# Changes to a minibinder for an HPt domain-containing protein from Duganella

Target sequence: MSTAIYQAIDPAVLMRLAGDRSTFRVLAQTFMEHAPELFRQLVSALQRGDYAAIGRLSHSLKGMTTLVGADRLTAQLQALEVAARSQQPAETPELGRLFMQVLTEVTASVEDDSIAA

Starting binder sequence: SRIKRRLIRAAEQLLEEADEAIERMRDFAEDDDNDNKHLDKFLFAIIKALKRRLKKLLRALEEDDDDDDDDDDDELIRKFIEVIMQIKAILRQ

Structure prediction before any mutation:
Amino acid sequence: MSTAIYQAIDPAVLMRLAGDRSTFRVLAQTFMEHAPELFRQLVSALQRGDYAAIGRLSHSLKGMTTLVGADRLTAQLQALEVAARSQQPAETPELGRLFMQVLTEVTASVEDDSIAA
Amino acid sequence: SRIKRRLIRAAEQLLEEADEAIERMRDFAEDDDNDNKHLDKFLFAIIKALKRRLKKLLRALEEDDDDDDDDDDDELIRKFIEVIMQIKAILRQ
């Protein structure tokens, strides 16, 4: 009956790259395979206060979140990257919640046949 | 048409550039010391998808008679340009 309403991602962004549903599923699954480990490493860097790692990891994860249309998470990763360049902490209290929401919505998009090129 | 032939030549060059980029990204993505290996593997999947789309569009353009039927040719050319621009954007990352 009801399908998910995408609030954290815009699946049209990845669909424009994919060109068809079959390719979209492969790309979405590749995001699901790689983004969680990158996020885990970023959280570890944040806990250590390792600004060089925070900068690199937030930049890398931002490259992935941009391509799935996750604008709010992308903006927070940009803020983290900028702060890390200045060796400053950043307040990102919702980072984990947003990441999990993005991941949940990308996962749901794998089986959502209503997403069209 | 002239625009169509120029796009075919540009696509052939871009396919060669994509193949070279894929080889570099495949080797680099498998390196355990690569700080960006997860991003590179995601970008590798995307460039492969875009290359496949470009090849399909290139075949469609080459098999089309050189009739200037605006409806089908315009849409095909528009999609072709879009894929070319997407590949160029990914290669600059």
């Amino acid at each position: 009956m009801s399908t998910a309403i995408y609030q954290a991602i815009d699946p049209a962004v990845l669909m424009r790259l994919a060109g068809d549903r079959s390719t979209f599923r492969v790309l979405a699954q590749t995001f699901m395979e790689h983004a969680p480990e990158l996020f885990r490493q970023l959280v570890s860097a944040l806990q250590r206060g390792d600004y060089a790692a925070i900068g690199r990891l937030s930049h890398s994860l931002k490259g992935m979140t941009t391509l799935v249309g996750a604008d709010r998470l992308t903006a927070q990763l940009q803020a983290l990257e900028v702060a890390a360049r200045s060796q400053q902490p950043a307040e990102t209290p919702e980072l984990g919640r947003l990441f999990m929401q993005v991941l949940t919505e990308v996962t749901a998009s794998v089986e959502d046949d209503s997403i069209a090129a | 048409s002239r625009i169509k032939r120029r796009l075919i030549r540009a696509a052939e060059q871009l396919l060669e550039e994509a193949d070279e980029a894929i080889e570099r990204m495949r080797d680099f993505a498998e390196d355990d010391d690569n700080d960006n290996k997860h991003l590179d593997k995601f970008l590798f999947a995307i460039i492969k998808a875009l290359k496949r789309r470009l090849k399909k569009l290139l075949r469609a353009l080459e098999e089309d008679d050189d009739d200037d039927d605006d409806d089908d040719d315009d849409e095909l050319i528009r999609k072709f340009i879009e894929v070319i621009m997407q590949i160029k954007a990914i290669l600059r990352q």

All structures and outcomes below were computed, and none was confirmed by experiment.

## Asp35Glu/Phe42Gln/Arg52Met/Gln86Asn

This mutant's affinity was estimated to be far below that of the starting design, the first baseline, and no reliable complex emerged. On the binder's second helix, Phe42 had rested against target Thr30, Phe31, Met64 and Leu67. Polar glutamine probably suited this largely hydrophobic patch badly, although the accompanying changes may have contributed.

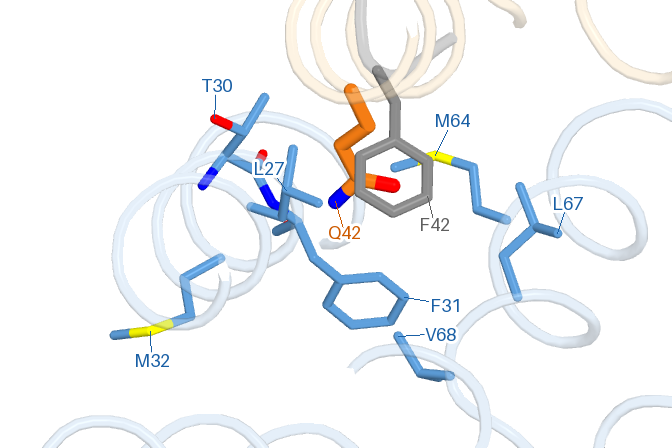
Phe42Gln overlaid on the earlier pose near target Phe31, Met64 and Leu67, with the old side chain gray, the new one orange and target residues blue. Here and below, any dashes link polar atoms that lie close in one sampled model; the text counts only contacts that most of the models share.

## Leu39Tyr/Glu82Ile

Once Leu39Tyr/Glu82Ile was introduced, the predicted interaction weakened. Binder Leu39, on the second helix, had lain against target Ser60 and Gly63, whereas the larger tyrosine met Ser60 and Met64. On the third helix, Glu82Ile removed an acidic group and its marginal contact with target Arg16.

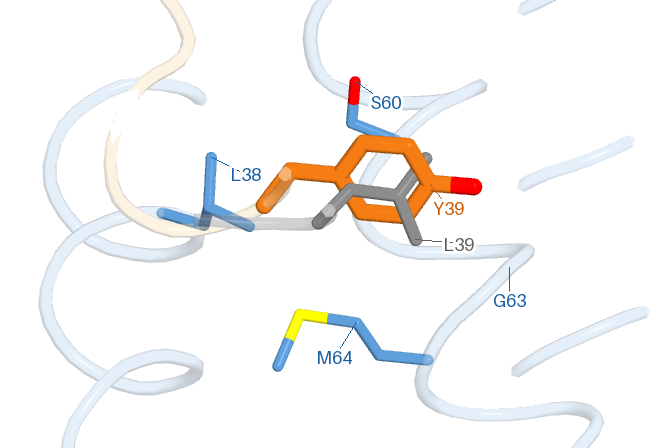
Leu39Tyr with target Ser60, Gly63 and Met64.

## Asp35Glu/Leu39Ile/Leu43Ala/Ala45Thr

According to the model, these changes decreased binding. The pose shifted, and the binder's loop lost both the salt bridge from position 35 to target Arg56 and the hydrogen bond from Asn36 to target Ser60. Binder Ile39 exchanged target Gly63 for Leu38, and Ala43 no longer brushed target Leu67. A firmer contact between binder Thr45 and target Thr30 apparently did not compensate.

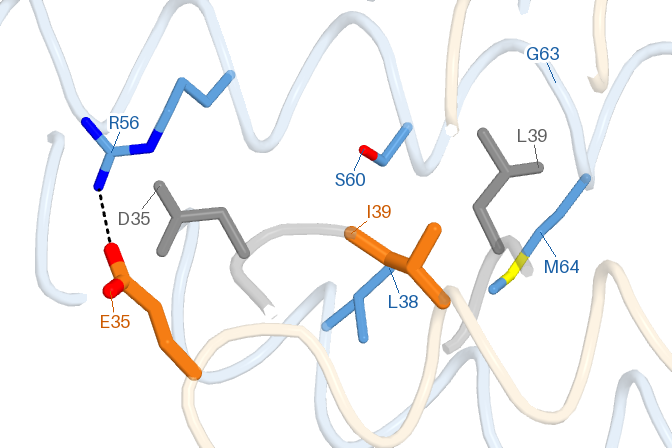
Leu39Ile and Asp35Glu with target Leu38, Arg56, Ser60 and Gly63.

## Asp35Pro/Lys41Glu/Ala49Pro/Glu82Leu

Against the baseline, this set was predicted to make a much poorer binder, with no dependable pose. Binder Lys41 had touched target His34, and Ala49 had touched target Leu27. Proline lacks the amide hydrogen needed within a helix, so Ala49Pro may have distorted the main binding helix.

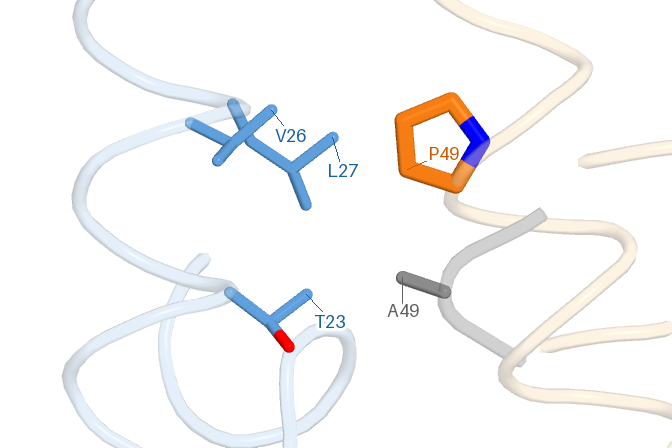
Ala49Pro with target Thr23, Val26 and Leu27.

## Leu39Phe/Ile46Val/Arg52Lys/Gln86Gly

This mutant's estimated affinity was close to that of the baseline, which was retained. Binder Phe39 met target Ser60 and Met64, as tyrosine had, so an aromatic ring there was not necessarily harmful. Binder Val46 kept target Leu27 and Leu67 but lost Leu17, which Gly86 only grazed. Binder Lys52 gave up a faint contact with target Thr23.

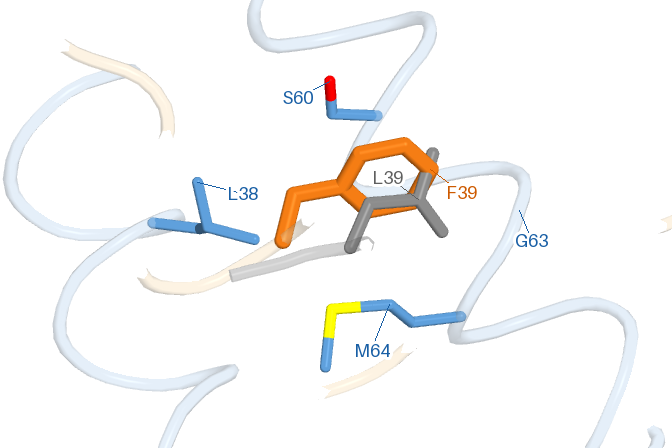
Leu39Phe with target Ser60, Gly63 and Met64.

## Leu39Met/Arg53Ile

With Leu39Met/Arg53Ile, the predicted interaction weakened sharply, and the binder could not be placed with confidence. Its Arg53, on the second helix, had hydrogen-bonded to the backbone of target Arg16 and lain against Gly19. Isoleucine's side chain cannot form that bond, a plausible cause, although the methionine was never tested separately.

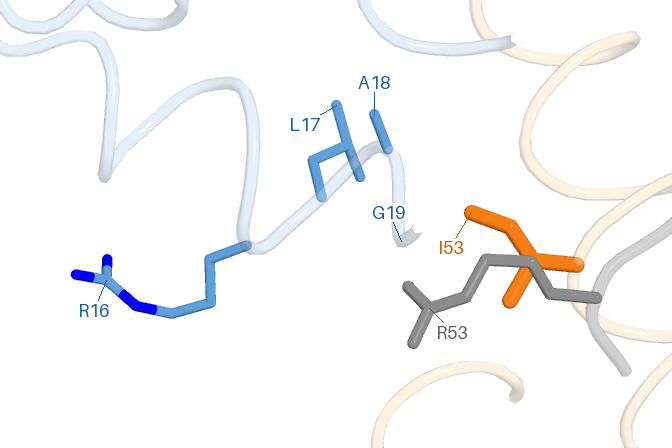
Arg53Ile with target Arg16, Leu17, Ala18 and Gly19.

## Phe42Tyr/Glu82Pro

The model indicated that Phe42Tyr/Glu82Pro greatly decreased binding, leaving the pose uncertain. Tyrosine would bring a hydroxyl into the target's nonpolar patch around Phe31 and Met64, while proline could disrupt the binder's third helix. Either might have been responsible.

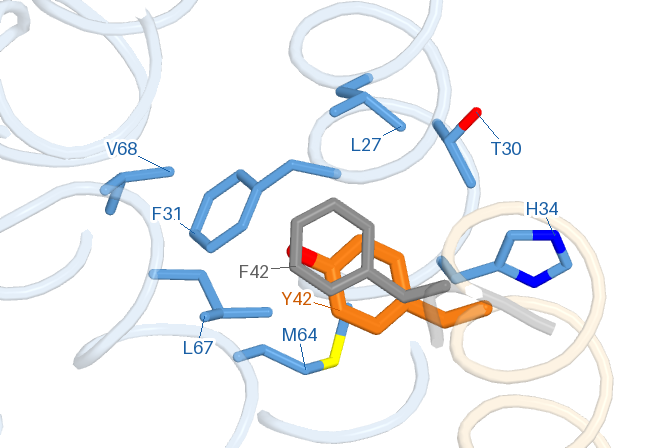
Phe42Tyr with target Thr30, Phe31, Met64 and Leu67.

## Glu20Val/Gln86Leu

Glu20Val/Gln86Leu was predicted to give a better binder and became the baseline. On the third helix, Gln86 had touched target Leu17; leucine reached both Leu17 and Arg16, and binder Ile90 gained contact with target Leu67. Added hydrophobic packing was the likelier explanation, since position 20, on the binder's first helix, made no lasting target contact before or after.

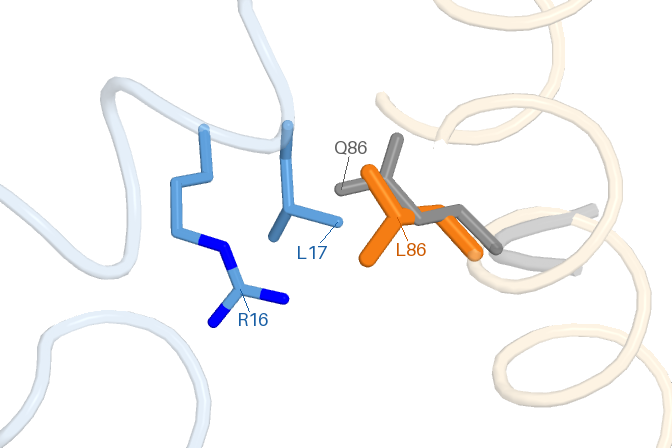
Gln86Leu with target Arg16 and Leu17.

## Arg2Pro/Leu15Val/Glu23Lys/Arg53Asn

Affinity for this mutant was estimated to be lower than the new baseline's. Binder Arg53 had hydrogen-bonded to the backbone of target Arg16 and Leu17, but asparagine only skimmed target residues 17 to 19. Binder Leu86 also lost target Arg16, although Lys56 gained a salt bridge to target Asp20 and Ala49 gained contact with target Leu27. The other changes lay on the first helix, away from the target, and could have acted through the fold.

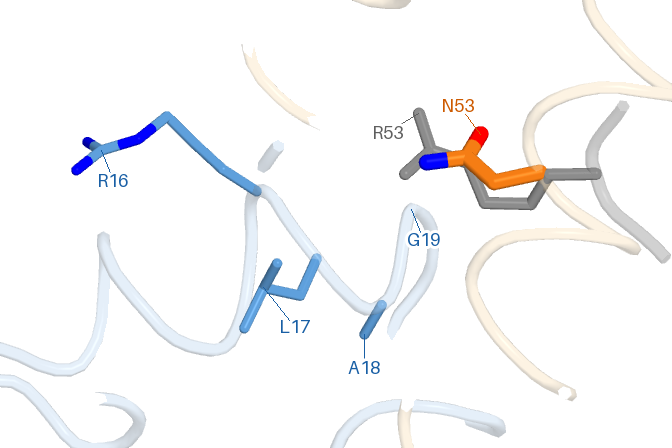
Arg53Asn with target Arg16, Leu17, Ala18 and Gly19.

## His38Gln/Leu50Ile

The modelled interaction weakened after His38Gln/Leu50Ile. Binder Gln38 preserved histidine's hydrogen bond to target His34 and its packing against His34 and Glu37. Ile50, further along the second helix, largely withdrew from target Leu17, perhaps because of its branching near the backbone. The pose moved: binder Phe80 and Val83 reached target Leu17, while Leu86 lost target Arg16 and Leu17, and Leu39 lost target Gly63.

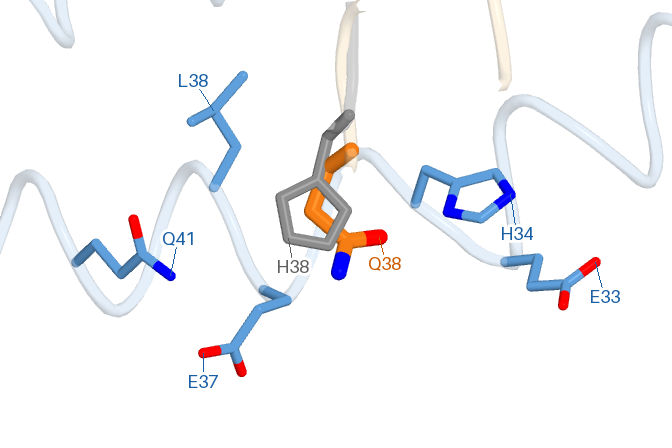
His38Gln with target His34, Glu37 and Leu38.

## Asp35Pro/Leu50Ala/Arg53Asn/Asp70Gly

According to the model, this combination greatly increased binding, and it became the baseline. Binder Asn53 now hydrogen-bonded to the backbone of target Arg16 and fitted against Ala18 and Gly19. Ala50 scarcely touched target Leu17, but its small size may have let the shorter asparagine approach. Binder His38 gained target Leu38, and Ala49 gained target Leu27.

The loop's polar links to target Arg56 and Ser60 disappeared and so seemed dispensable, while Gly70 lay in a loop off the interface. No single change could be credited, and both Asp35Pro and Arg53Asn had appeared in poorer mutants.

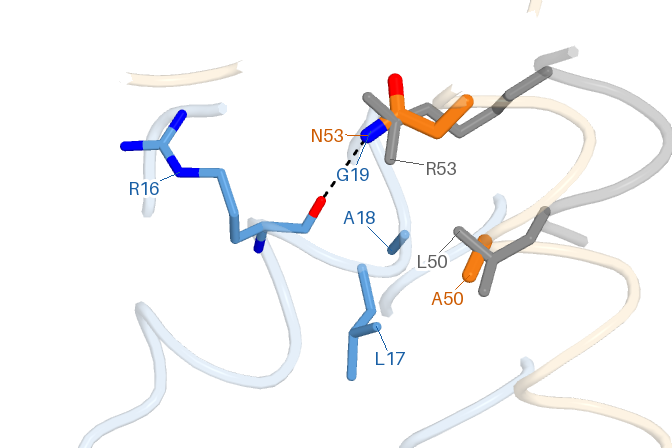
Arg53Asn and Leu50Ala with target Arg16, Leu17, Ala18 and Gly19.

## Lys56Glu/Ile90His

Relative to that baseline, Lys56Glu/Ile90His was predicted to make a poorer binder. Ile90, on the third helix, had spanned target Leu17 and Leu67, and the more polar histidine held neither, suggesting a loss of useful hydrophobic contact. Binder Glu56 no longer brushed target Gly19. Among other rearrangements, binder Glu82 lost its salt bridge to target Arg16, and Ile46 lost target Leu17.

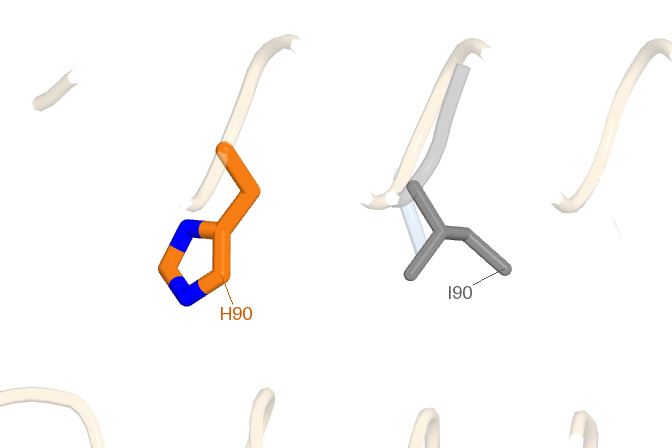
Ile90His, with the old binder overlaid on the new pose and no target residue near enough to be drawn.

## Lys41Arg/Ala45Val/Asn53Phe/Lys79Tyr

The estimated affinity of this mutant fell far below the baseline's. Binder Phe53 still touched target Gly19 but lost Ala18 and the bond to the Arg16 backbone, probably the main cost. The other changes looked milder: binder Arg41 kept target His34, Val45 met target Thr30, and Tyr79 removed a positive charge beside target Arg16.

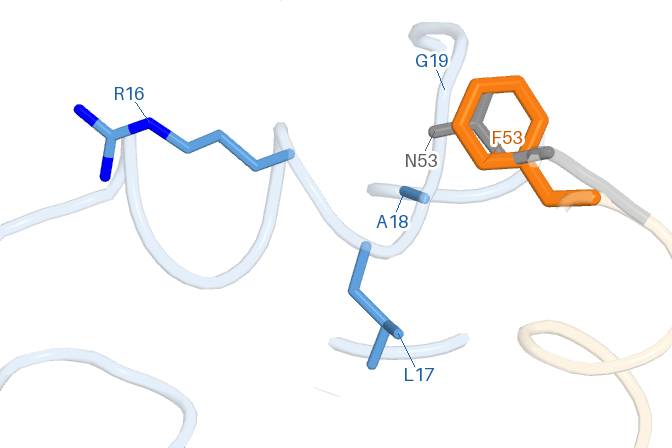
Asn53Phe with target Arg16, Ala18 and Gly19.

## Phe42Tyr/Ile46Leu/Ala50Val/Leu86Glu

Once these changes were made, the predicted interaction weakened severely, and no credible pose remained. All affected binder residues facing the target's hydrophobic surface around Leu17, Leu27 and Leu67. Tyr42 and Glu86 added polar groups there, while Leu46 and Val50 altered the shape, so the cause could not be isolated.

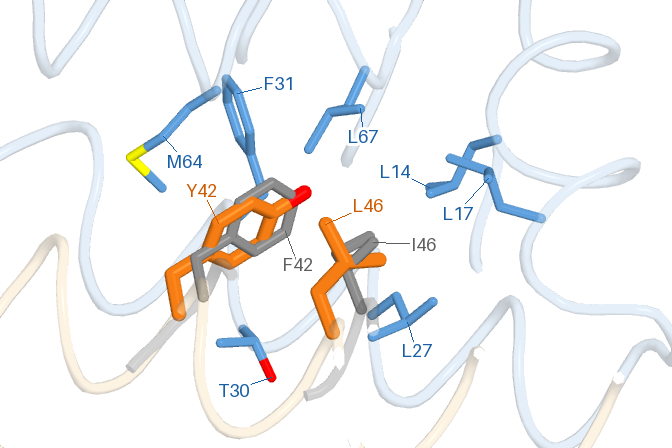
Phe42Tyr and Ile46Leu with target Leu17, Leu27, Phe31, Met64 and Leu67.

## Asn53Leu/Arg78Tyr/Val83Glu/Leu86Pro

In the model, this set decreased binding by a wide margin. Binder Leu53 touched target Leu17 but, like phenylalanine, could not hydrogen-bond to the Arg16 backbone. Binder residues 82, 83 and 86 all lost target Arg16, possibly because Pro86 disturbed the third helix. Binder position 78 stayed clear of the target.

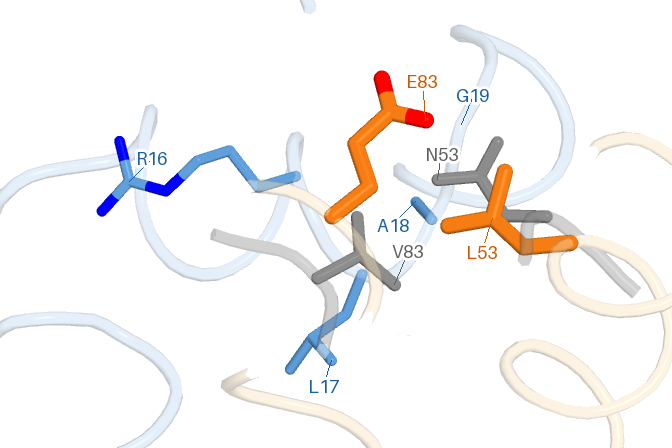
Asn53Leu and Val83Glu with target Arg16, Leu17, Ala18 and Gly19.

## Ile46Val/Ile87Leu

Ile46Val/Ile87Leu was predicted to yield a better binder and was carried forward. The smaller Val46 retained contact with target Leu17, Leu27 and Leu67, while Leu87, on the third helix, came lightly against target Leu17. A closer fit was possible, but the contacts changed too little to explain the gain.

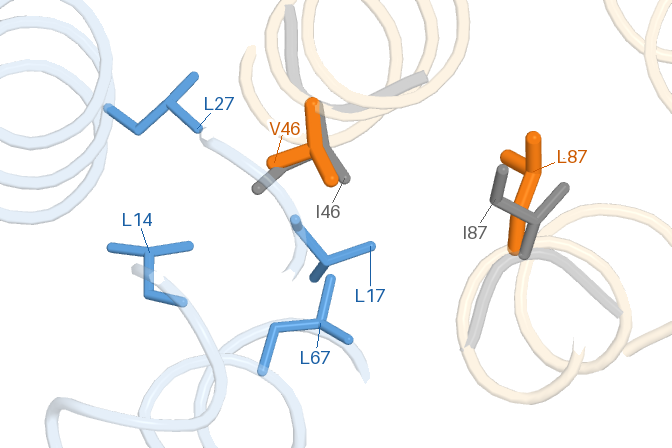
Ile46Val and Ile87Leu with target Leu17, Leu27 and Leu67.

## Met85Pro/Ile90Ala

The Met85Pro/Ile90Ala mutant's estimated affinity was below that of the updated baseline. Binder Ala90 kept target Leu67 but appeared too short to reach Leu17. Position 85 had no stable target contact in either form, although proline there may have strained the third helix.

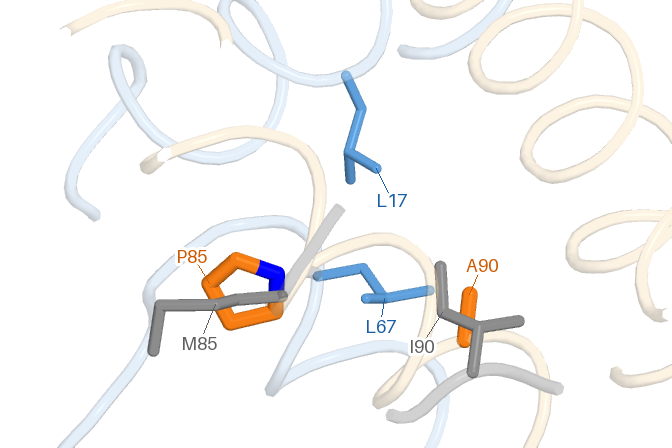
Ile90Ala and Met85Pro with target Leu17 and Leu67.

## Leu43Trp/Gln93Leu

With Leu43Trp/Gln93Leu in place, the computed interaction became much weaker. Binder Leu43 had only grazed target Leu67, whereas tryptophan pressed against Gly63 and Leu67. Its bulk seemed to displace other residues: binder Leu39 moved from target Gly63 to Leu38 and Met64, Val46 lost target Leu27, and Val83 lost target Arg16. The binder's terminal residue 93 remained off the interface.

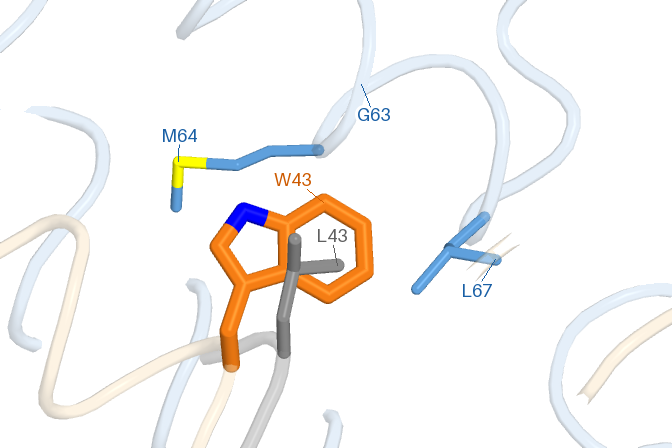
Leu43Trp with target Gly63, Met64 and Leu67.

## Asn36Asp/Arg52Lys

According to the model, Asn36Asp/Arg52Lys left binding essentially unaffected, and it was not adopted. Asp36, in the binder's loop, gained a hydrogen bond to target Ser60, while Lys52 lost arginine's bond to target Thr23. These peripheral effects may have cancelled, or both may have been small.

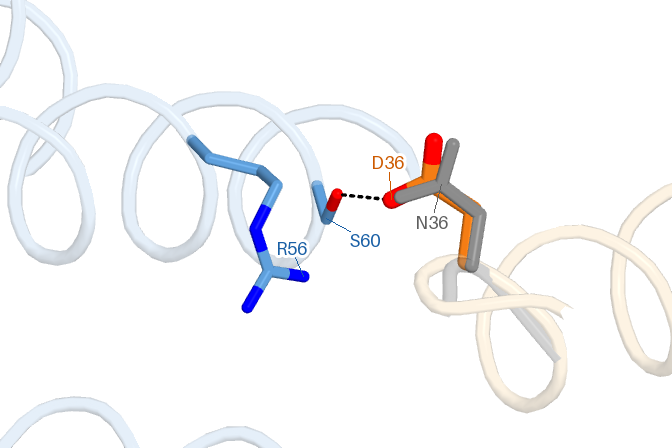
Asn36Asp with target Arg56 and Ser60.

## The resulting design

The best design carried Glu20Val/Asp35Pro/Ile46Val/Leu50Ala/Arg53Asn/Asp70Gly/Gln86Leu/Ile87Leu. It was predicted to bind far better than the starting design, through a confidently modelled interface.

Final binder sequence: SRIKRRLIRAAEQLLEEADVAIERMRDFAEDDDNPNKHLDKFLFAVIKAAKRNLKKLLRALEEDDDDDDGDDDDELIRKFIEVIMLLKAILRQ

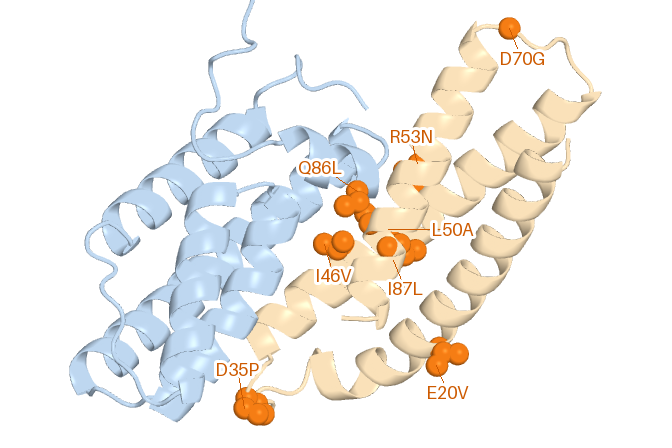
The whole final complex, with the target pale blue, the binder pale orange and side chains that differ from the start as orange spheres.

The predictions favored a hydrophobic core on the binder's second and third helices: Phe42 against target Phe31, Met64 and Leu67, Val46 among the target's leucines, and Leu86 and Ile90 over target Leu17. Small alanines at binder positions 49 and 50 accompanied the best fit. At the edges, they favored a hydrogen-bond donor at binder position 53 for the target Arg16 backbone, with Glu82 pairing with that arginine's side chain. Binder His38 and Lys41 met target His34, and Leu39 covered target Ser60 and Gly63.

Although changes were always tested in combination, the predictions argued against polar replacements at binder positions 42 and 90, hydrophobic ones at 53, tryptophan at 43 and proline within the binding helices.